The target was an Immunity protein 35 domain-containing protein from bacteria: MEYEVAKQRVHKFINDRFDSDDELIIEDEGIIETDFGWVFPYDSKKFLESGELIYASVGNAPIIFDNRDESIHITGTAHDVDYYINQHQEYYNPQS

The starting binder was a nanobody (VHH): EVQLVESGGGLVQAGGSLRLSCVASGITDGIKRMAWYRQPPGNERDWVATILYERTFYADSVKGRFTVSRDNAKNTLYLQMNSLEPEDTATYYCWDLYYGIWGQGTLVTVSS

Structure prediction before any mutation:
């Protein structure tokens, strides 16, 4: 899948799944390319445009897009992102 | 395991300058999303500045006088404060947006 199509899918996923007073958008500077796809961090549009913490989302864990099977996975915020990338590689098998 | 320690506060005359530091231990990917807050005596914490990757944001009251920057080799966030005013007197805190933690604070006193 093309990167821009995957990004659009994740943009739709976060806005469909999470309640927010403002549109949620992907934080482009924080996107990580991996062997299996991409990691997409996100936050509210108001926060990313203003920097004012009052608009910042809570519990906005980065989103893994696995390009091997086009699956979407929510990570966490208790560890750095590399932990979640490694956990995904260890525990997720797209052939199953 | 992530800890933030502010330093560089002190007593300065109005019109003077100070540079605050916030050393972040336990962060391995560099400083990405951090903010400065301040708490004036007897008041609530007020937002001062935010750094999001390469973008910086400032409260109107400090815009043009304060500059946030970082040195990822030292895991350190900086706040350069110029043209200080007595109203800038506060305890300054750094905040990590990803881990949701505060530093201990560093006191800045601006005398008239």

Residues are numbered sequentially along each chain, without an antibody numbering scheme. All structures and binding outcomes here were predicted from modelled interfaces, and none was measured.

The site centred on a helical stretch of the target that exposed the hydrophobic side chains of F47, L48 and L53. Around it lay acidic residues, including E27, E29 and D43, and a loop running from G76 to D80. The starting binder placed CDR2 against the target's E27 to G30 and F47 to G51, while CDR3 reached F47, L53 and the loop. Its CDR1 touched the target's E27 and D80, and framework aromatics rested on G51 to L53. Each mutant was made from the best design so far, called the parent sequence, and compared with it.

The first mutant carried L52H, replacing a CDR2 leucine that packed against the target's F47 and L48. The predicted verdict was a severely impaired binder. It could not be placed on the target with confidence, so its contacts were unknown. Histidine is more polar than leucine and may have suited that hydrophobic spot poorly with the rest of the binder unchanged.

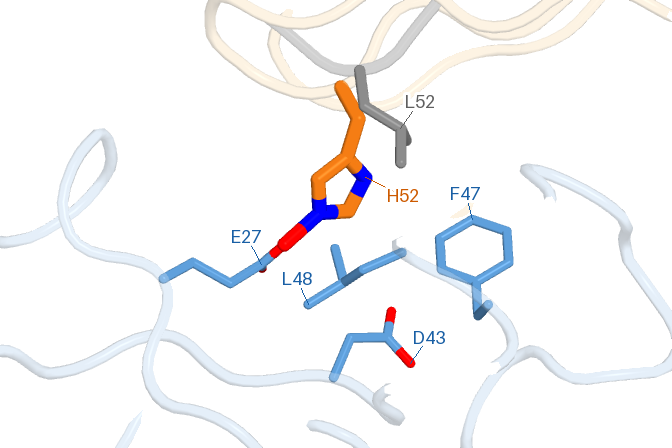
L52H near the target's E27, D43, F47 and L48, with the old side chain in gray, the new one in orange and target residues in blue. The close-ups each come from a single predicted structure, whose polar contacts are dashed; the discussion ignores those that don't recur across predictions.

L97P changed a CDR3 leucine that lay against the target's F47 and L53. With the parent sequence as the baseline, it lowered predicted affinity. Again no reliable pose emerged. Proline restricts the backbone and lacks an amide hydrogen, so it may have distorted the loop as well as shortening its reach.

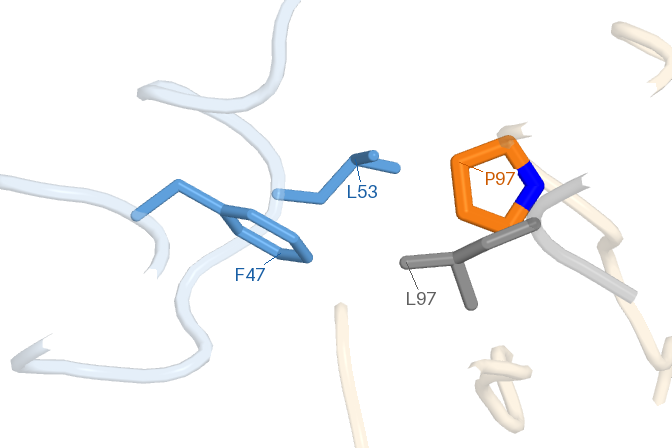
L97P with the target's F47 and L53.

Next door in CDR3, Y98R replaced a tyrosine that packed on the target's T77 and H79 and hydrogen-bonded to the H79 backbone. This mutant matched the parent sequence in modelled binding. The arginine formed a salt bridge with the target's D80, which plausibly just compensated for the lost tyrosine contacts. Y98 was kept.

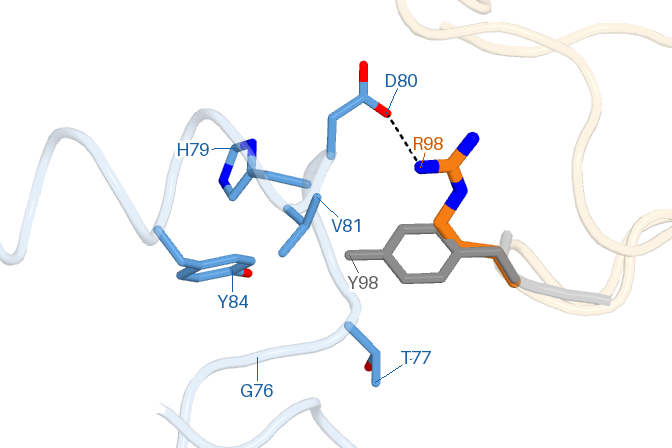
Y98R beside the target's G76, T77, H79, D80, V81 and Y84.

T28A removed the hydroxyl of a CDR1 threonine that hydrogen-bonded to the target's D80. In silico, affinity was on par with the parent sequence. The alanine only grazed D80, suggesting that the bond had been worth little, as is common where water can take its place. T28 stayed.

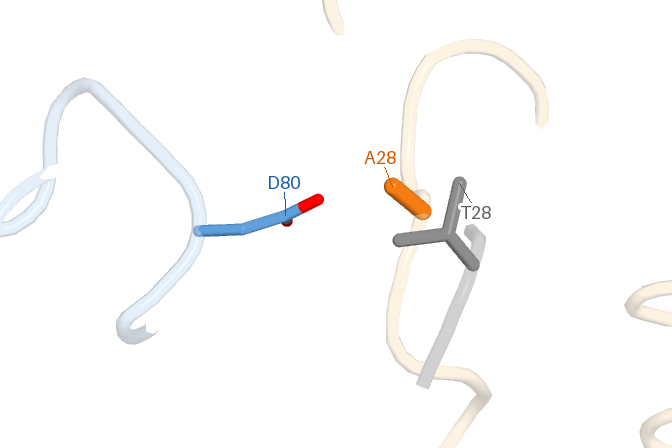
T28A and the target's D80.

E54W put a tryptophan in place of a CDR2 glutamate that hardly reached the target's E29. The predicted strength of binding shrank sharply, and the mutant had no dependable pose. The slight original contact did not explain the loss, although a bulky ring might have crowded the target or disturbed the CDR2 turn.

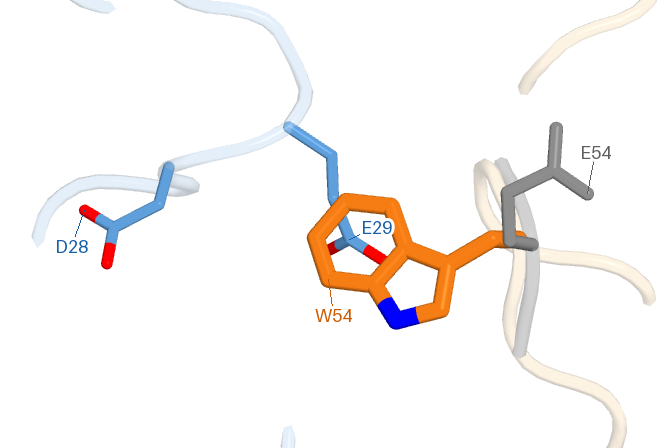
E54W near the target's D28 and E29, with the mutant laid onto the parent's pose.

R33H/L52H/L97R altered all three CDRs. In the parent, R33 formed a salt bridge with the target's E27, L52 packed on the target's F47 and L48, and L97 on its F47 and L53. The prediction was a greatly improved binder, and it became the parent sequence.

H33 now packed on the target's F47, while H52 hydrogen-bonded to E27 and lay against L48. R97 formed a salt bridge with the target's D43, packed on F47, A56 and N60, and hydrogen-bonded to the backbone of A56 and V58. Its own backbone bonded to the target's N60. Nearby, the binder's Y37 took over from T50 in bonding to the target's G51 backbone.

Arginine seemed well matched here, since its long stem can lie on a hydrophobic surface while its tip reaches an acid and backbone carbonyls. This mutant alone could not assign credit among the changes. It did show that L52H, damaging by itself, could work in company, perhaps because removing R33 left the target's E27 free for the histidine.

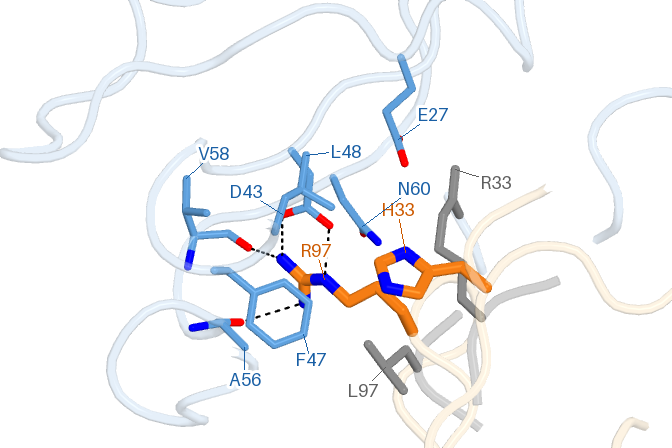
L97R and R33H among the target's E27, D43, F47, L48, A56, V58 and N60.

F57R changed a CDR2 phenylalanine that, in the new parent, no longer held any steady contact with the target. Against that baseline, it raised predicted affinity and was carried forward. The arginine hydrogen-bonded to the backbone of the target's L48 and E49 and packed along E49. Carbonyls exposed near the end of a helix make good partners for a positive side chain, which probably explained the gain.

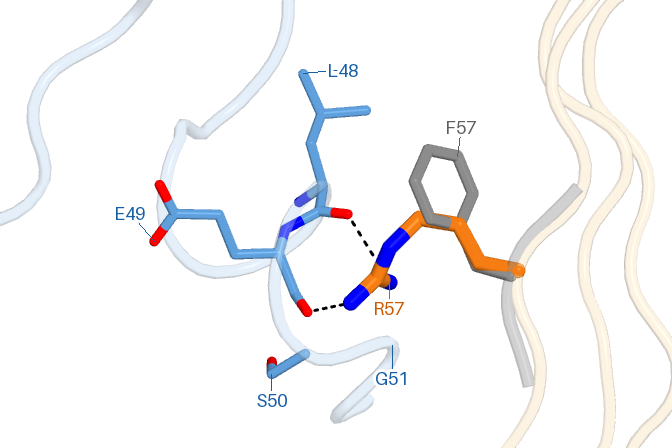
F57R with the target's L48, E49, S50 and G51.

R97L restored the original leucine in place of the arginine that engaged the target's D43, F47, A56, V58 and N60. This mutant fell far short of the parent sequence in modelled binding. The binder adopted a different pose, with the leucine on the target's L53 and V58. Leucine can supply neither a salt bridge nor side-chain hydrogen bonds, so R97 appeared to anchor the parent's arrangement.

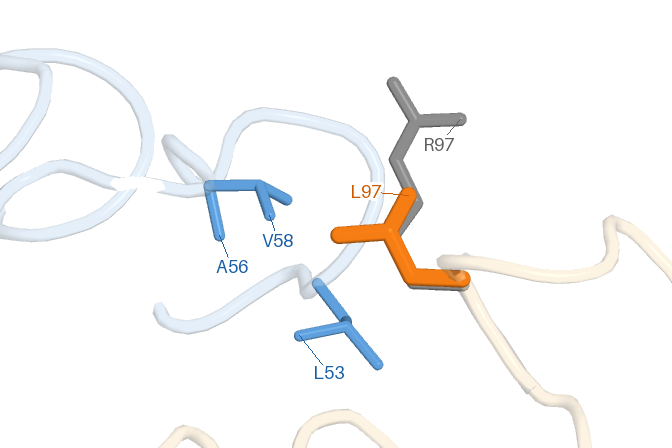
R97L near the target's L53, A56 and V58, with the parent binder laid onto the mutant's pose.

Y99S shortened a CDR3 tyrosine that packed against the target's H79. Computed affinity declined steeply relative to the parent sequence. The serine merely brushed the target's T77, and the binder's D29 settled against the target's D80 and near D82. Losing the ring against H79 was a likely cause, and the closer approach of negative charges may have added to it.

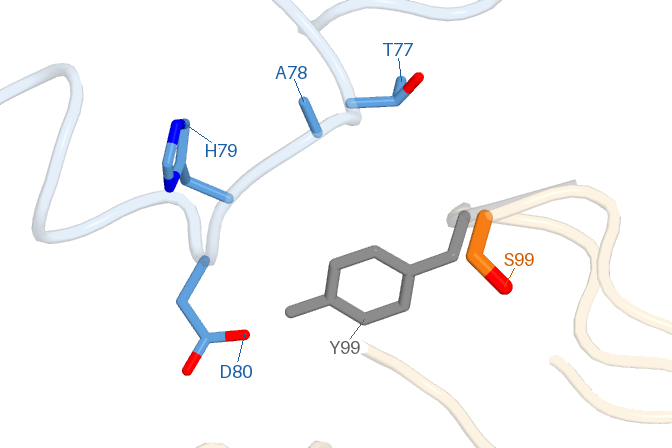
Y99S beside the target's T77, A78, H79 and D80.

D29N/H52S/Y99M changed a CDR1 aspartate lying near the like charge of the target's D80, the histidine bonded to the target's E27, and the tyrosine on the target's H79. The expected strength of binding shrank greatly. No trustworthy pose was found, and the loss could not be assigned to any one change. Any benefit from neutralizing D29 was hidden.

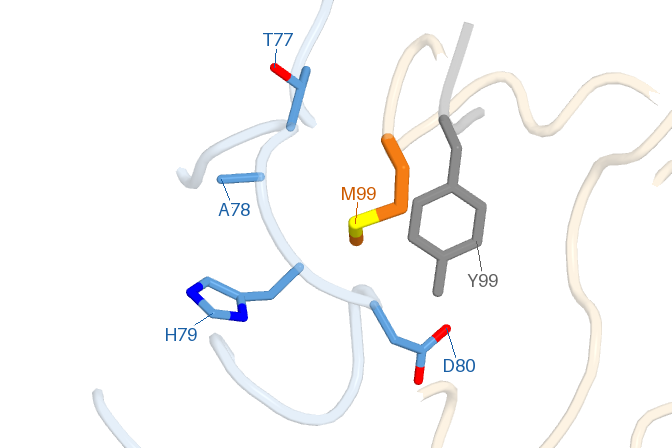
Y99M, one of the combined changes, with the target's T77, A78, H79 and D80.

R55T replaced a CDR2 arginine that by now made only glancing contact with the target's E29. The predicted verdict was an improved binder, and it became the parent sequence. The threonine touched E29 just as lightly, so the contacts did not account for the gain.

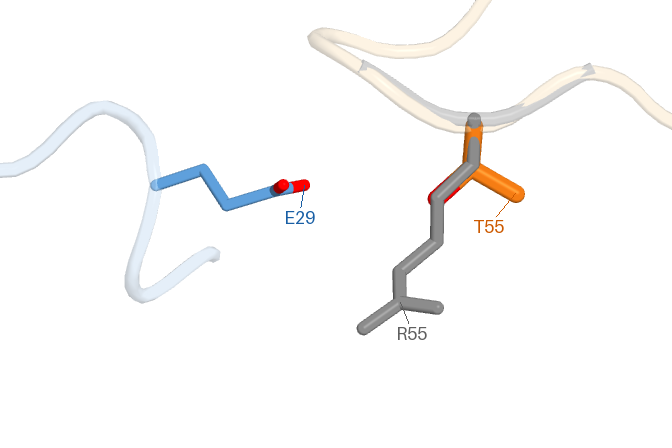
R55T and the target's E29.

R57Y exchanged the arginine bonded to the backbone of the target's L48 and E49 for a tyrosine. Relative to the parent sequence, it lowered predicted affinity. Like the phenylalanine before it, the tyrosine found no lasting contact. The position seemed to favor a flexible, positive hydrogen-bond donor over an aromatic ring.

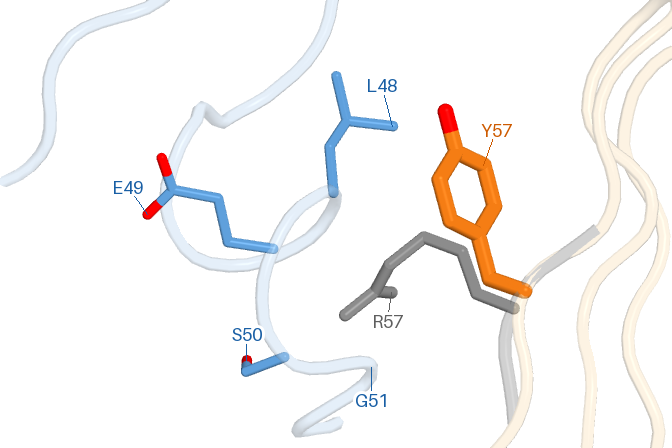
R57Y with the target's L48, E49, S50 and G51.

Y53N changed a CDR2 tyrosine that lay across the target's E27, E29 and G30. This mutant badly underperformed the parent sequence in modelled binding and could not be positioned reliably. Glycine leaves room for a flat ring to approach the backbone, and asparagine was probably too small to cover the same surface.

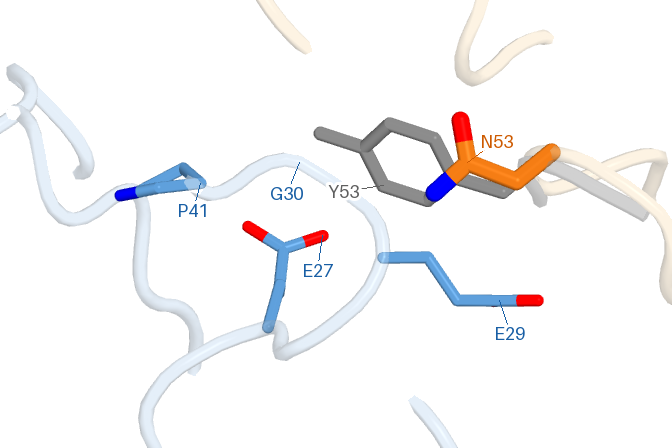
Y53N near the target's E27, E29, G30 and P41, with the mutant laid onto the parent's pose.

H33L replaced the CDR1 histidine that packed on the target's F47. In silico, affinity was level with the parent sequence. The leucine packed on F47 too, suggesting that a medium-sized side chain mattered more here than histidine's polar atoms. H33 was retained.

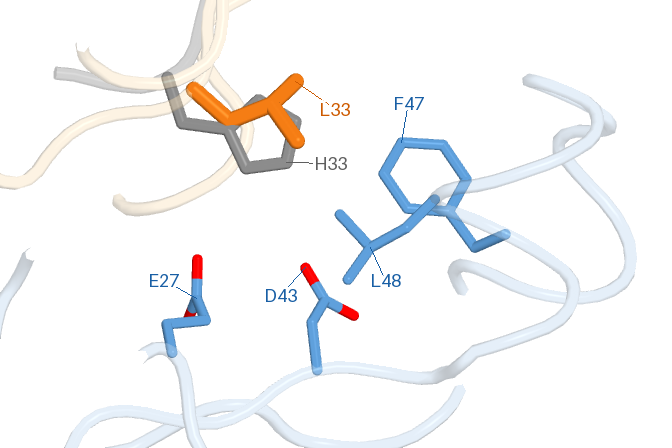
H33L among the target's E27, D43, F47 and L48.

Y99M, now made alone, again replaced the tyrosine resting on the target's H79. The predicted strength of binding fell sharply. The methionine did pack on the target's H79 and D80, but the binder's Y98 lost its backbone hydrogen bond to the target's T77. The binder's D29 gained a bond to the target's V81 backbone, while pressing on D80 and nearing D82 as it had with serine. Contact with H79 was apparently not enough, and the tyrosine may also have held the neighboring loops in place.

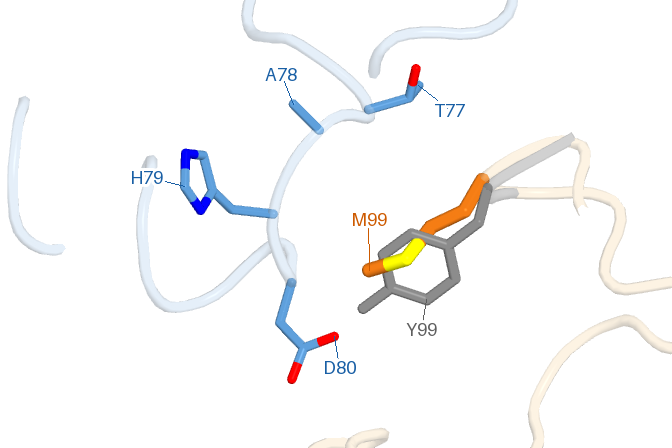
Y99M beside the target's T77, A78, H79 and D80.

Y53F/R97M/Y99F removed the hydroxyls from the tyrosines lying on the target's E27, E29 and G30 and on its H79, and replaced the arginine paired with its D43. The model gave a severely impaired binder with no confident placement. Given the R97L result, losing the arginine's polar tip could have sufficed, so the value of either hydroxyl remained unknown.

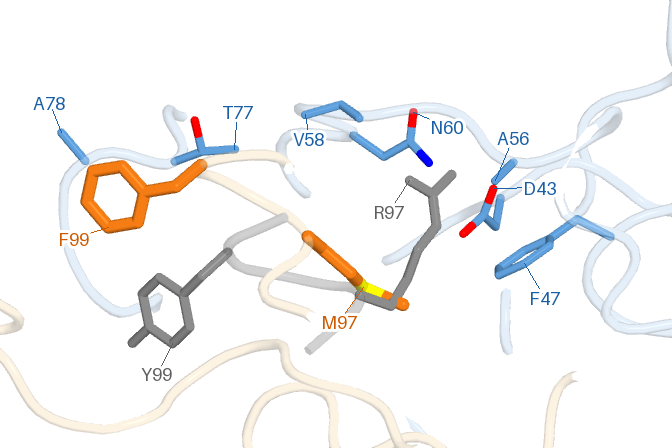
R97M and Y99F with the target's D43, F47, A56, V58, N60, T77 and A78.

W95Y reduced the size of a CDR3 tryptophan that packed on the target's F47, L53 and A56. With the parent sequence as the baseline, it raised predicted affinity and was adopted. The tyrosine only skimmed the target's F47 and A56, and R97 stopped packing on the target's N60, but the framework residue R45 came to rest on the target's L53. The smaller ring may have let the framework sit closer, although the contacts did not clearly explain the gain.

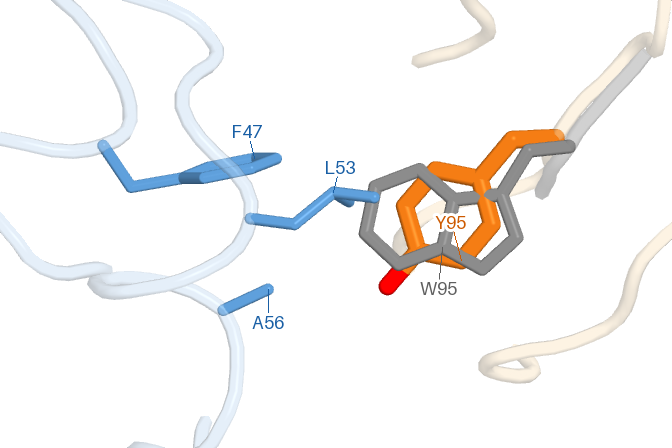
W95Y with the target's F47, L53 and A56.

That mutant was the best design overall. It carried R33H/L52H/R55T/F57R/W95Y/L97R, had a confidently modelled interface, and was predicted to bind far better than the starting nanobody.

Its sequence was: EVQLVESGGGLVQAGGSLRLSCVASGITDGIKHMAWYRQPPGNERDWVATIHYETTRYADSVKGRFTVSRDNAKNTLYLQMNSLEPEDTATYYCYDRYYGIWGQGTLVTVSS

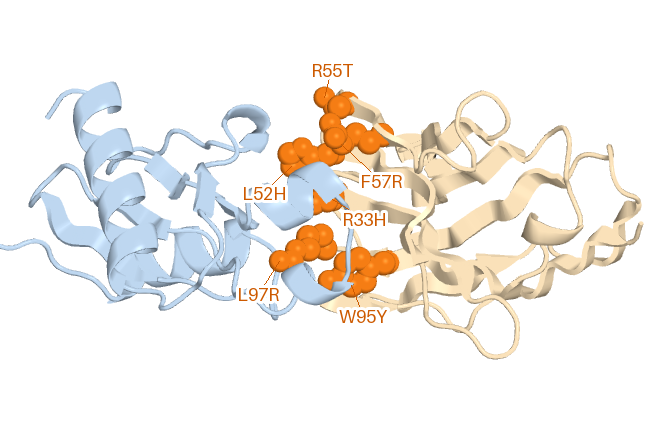
The final complex, with the target in pale blue, the binder in pale orange and the side chains that differ from the start as orange spheres.

The predictions favored a binder that covered the target's hydrophobic patch while satisfying the acids and backbone groups around it. At binder position 97 they favored arginine, lying on the target's F47 and reaching D43 and the backbone of A56 and V58. They also favored arginine at 57 for the backbone around the target's E49, and tyrosines at 53 and 99 against the target's E27 to G30 and H79. Histidine at 52 suited the target's E27, but only alongside the changes at 33 and 97.

Either histidine or leucine served at binder position 33 against the target's F47. Tyrosine was preferred to tryptophan at 95 and threonine to arginine at 55, for less clear reasons. In the final model, the binder's Y98 lay along the target's G76 to V81, and framework residues Y37, R45, W47 and W102 covered the target's S50, G51 and L53. Early changes at 28 and 98 had made little difference.

The predictions argued against leucine or proline at binder position 97, aromatic rings at 57, tryptophan at 54, asparagine at 53, and serine or methionine at 99.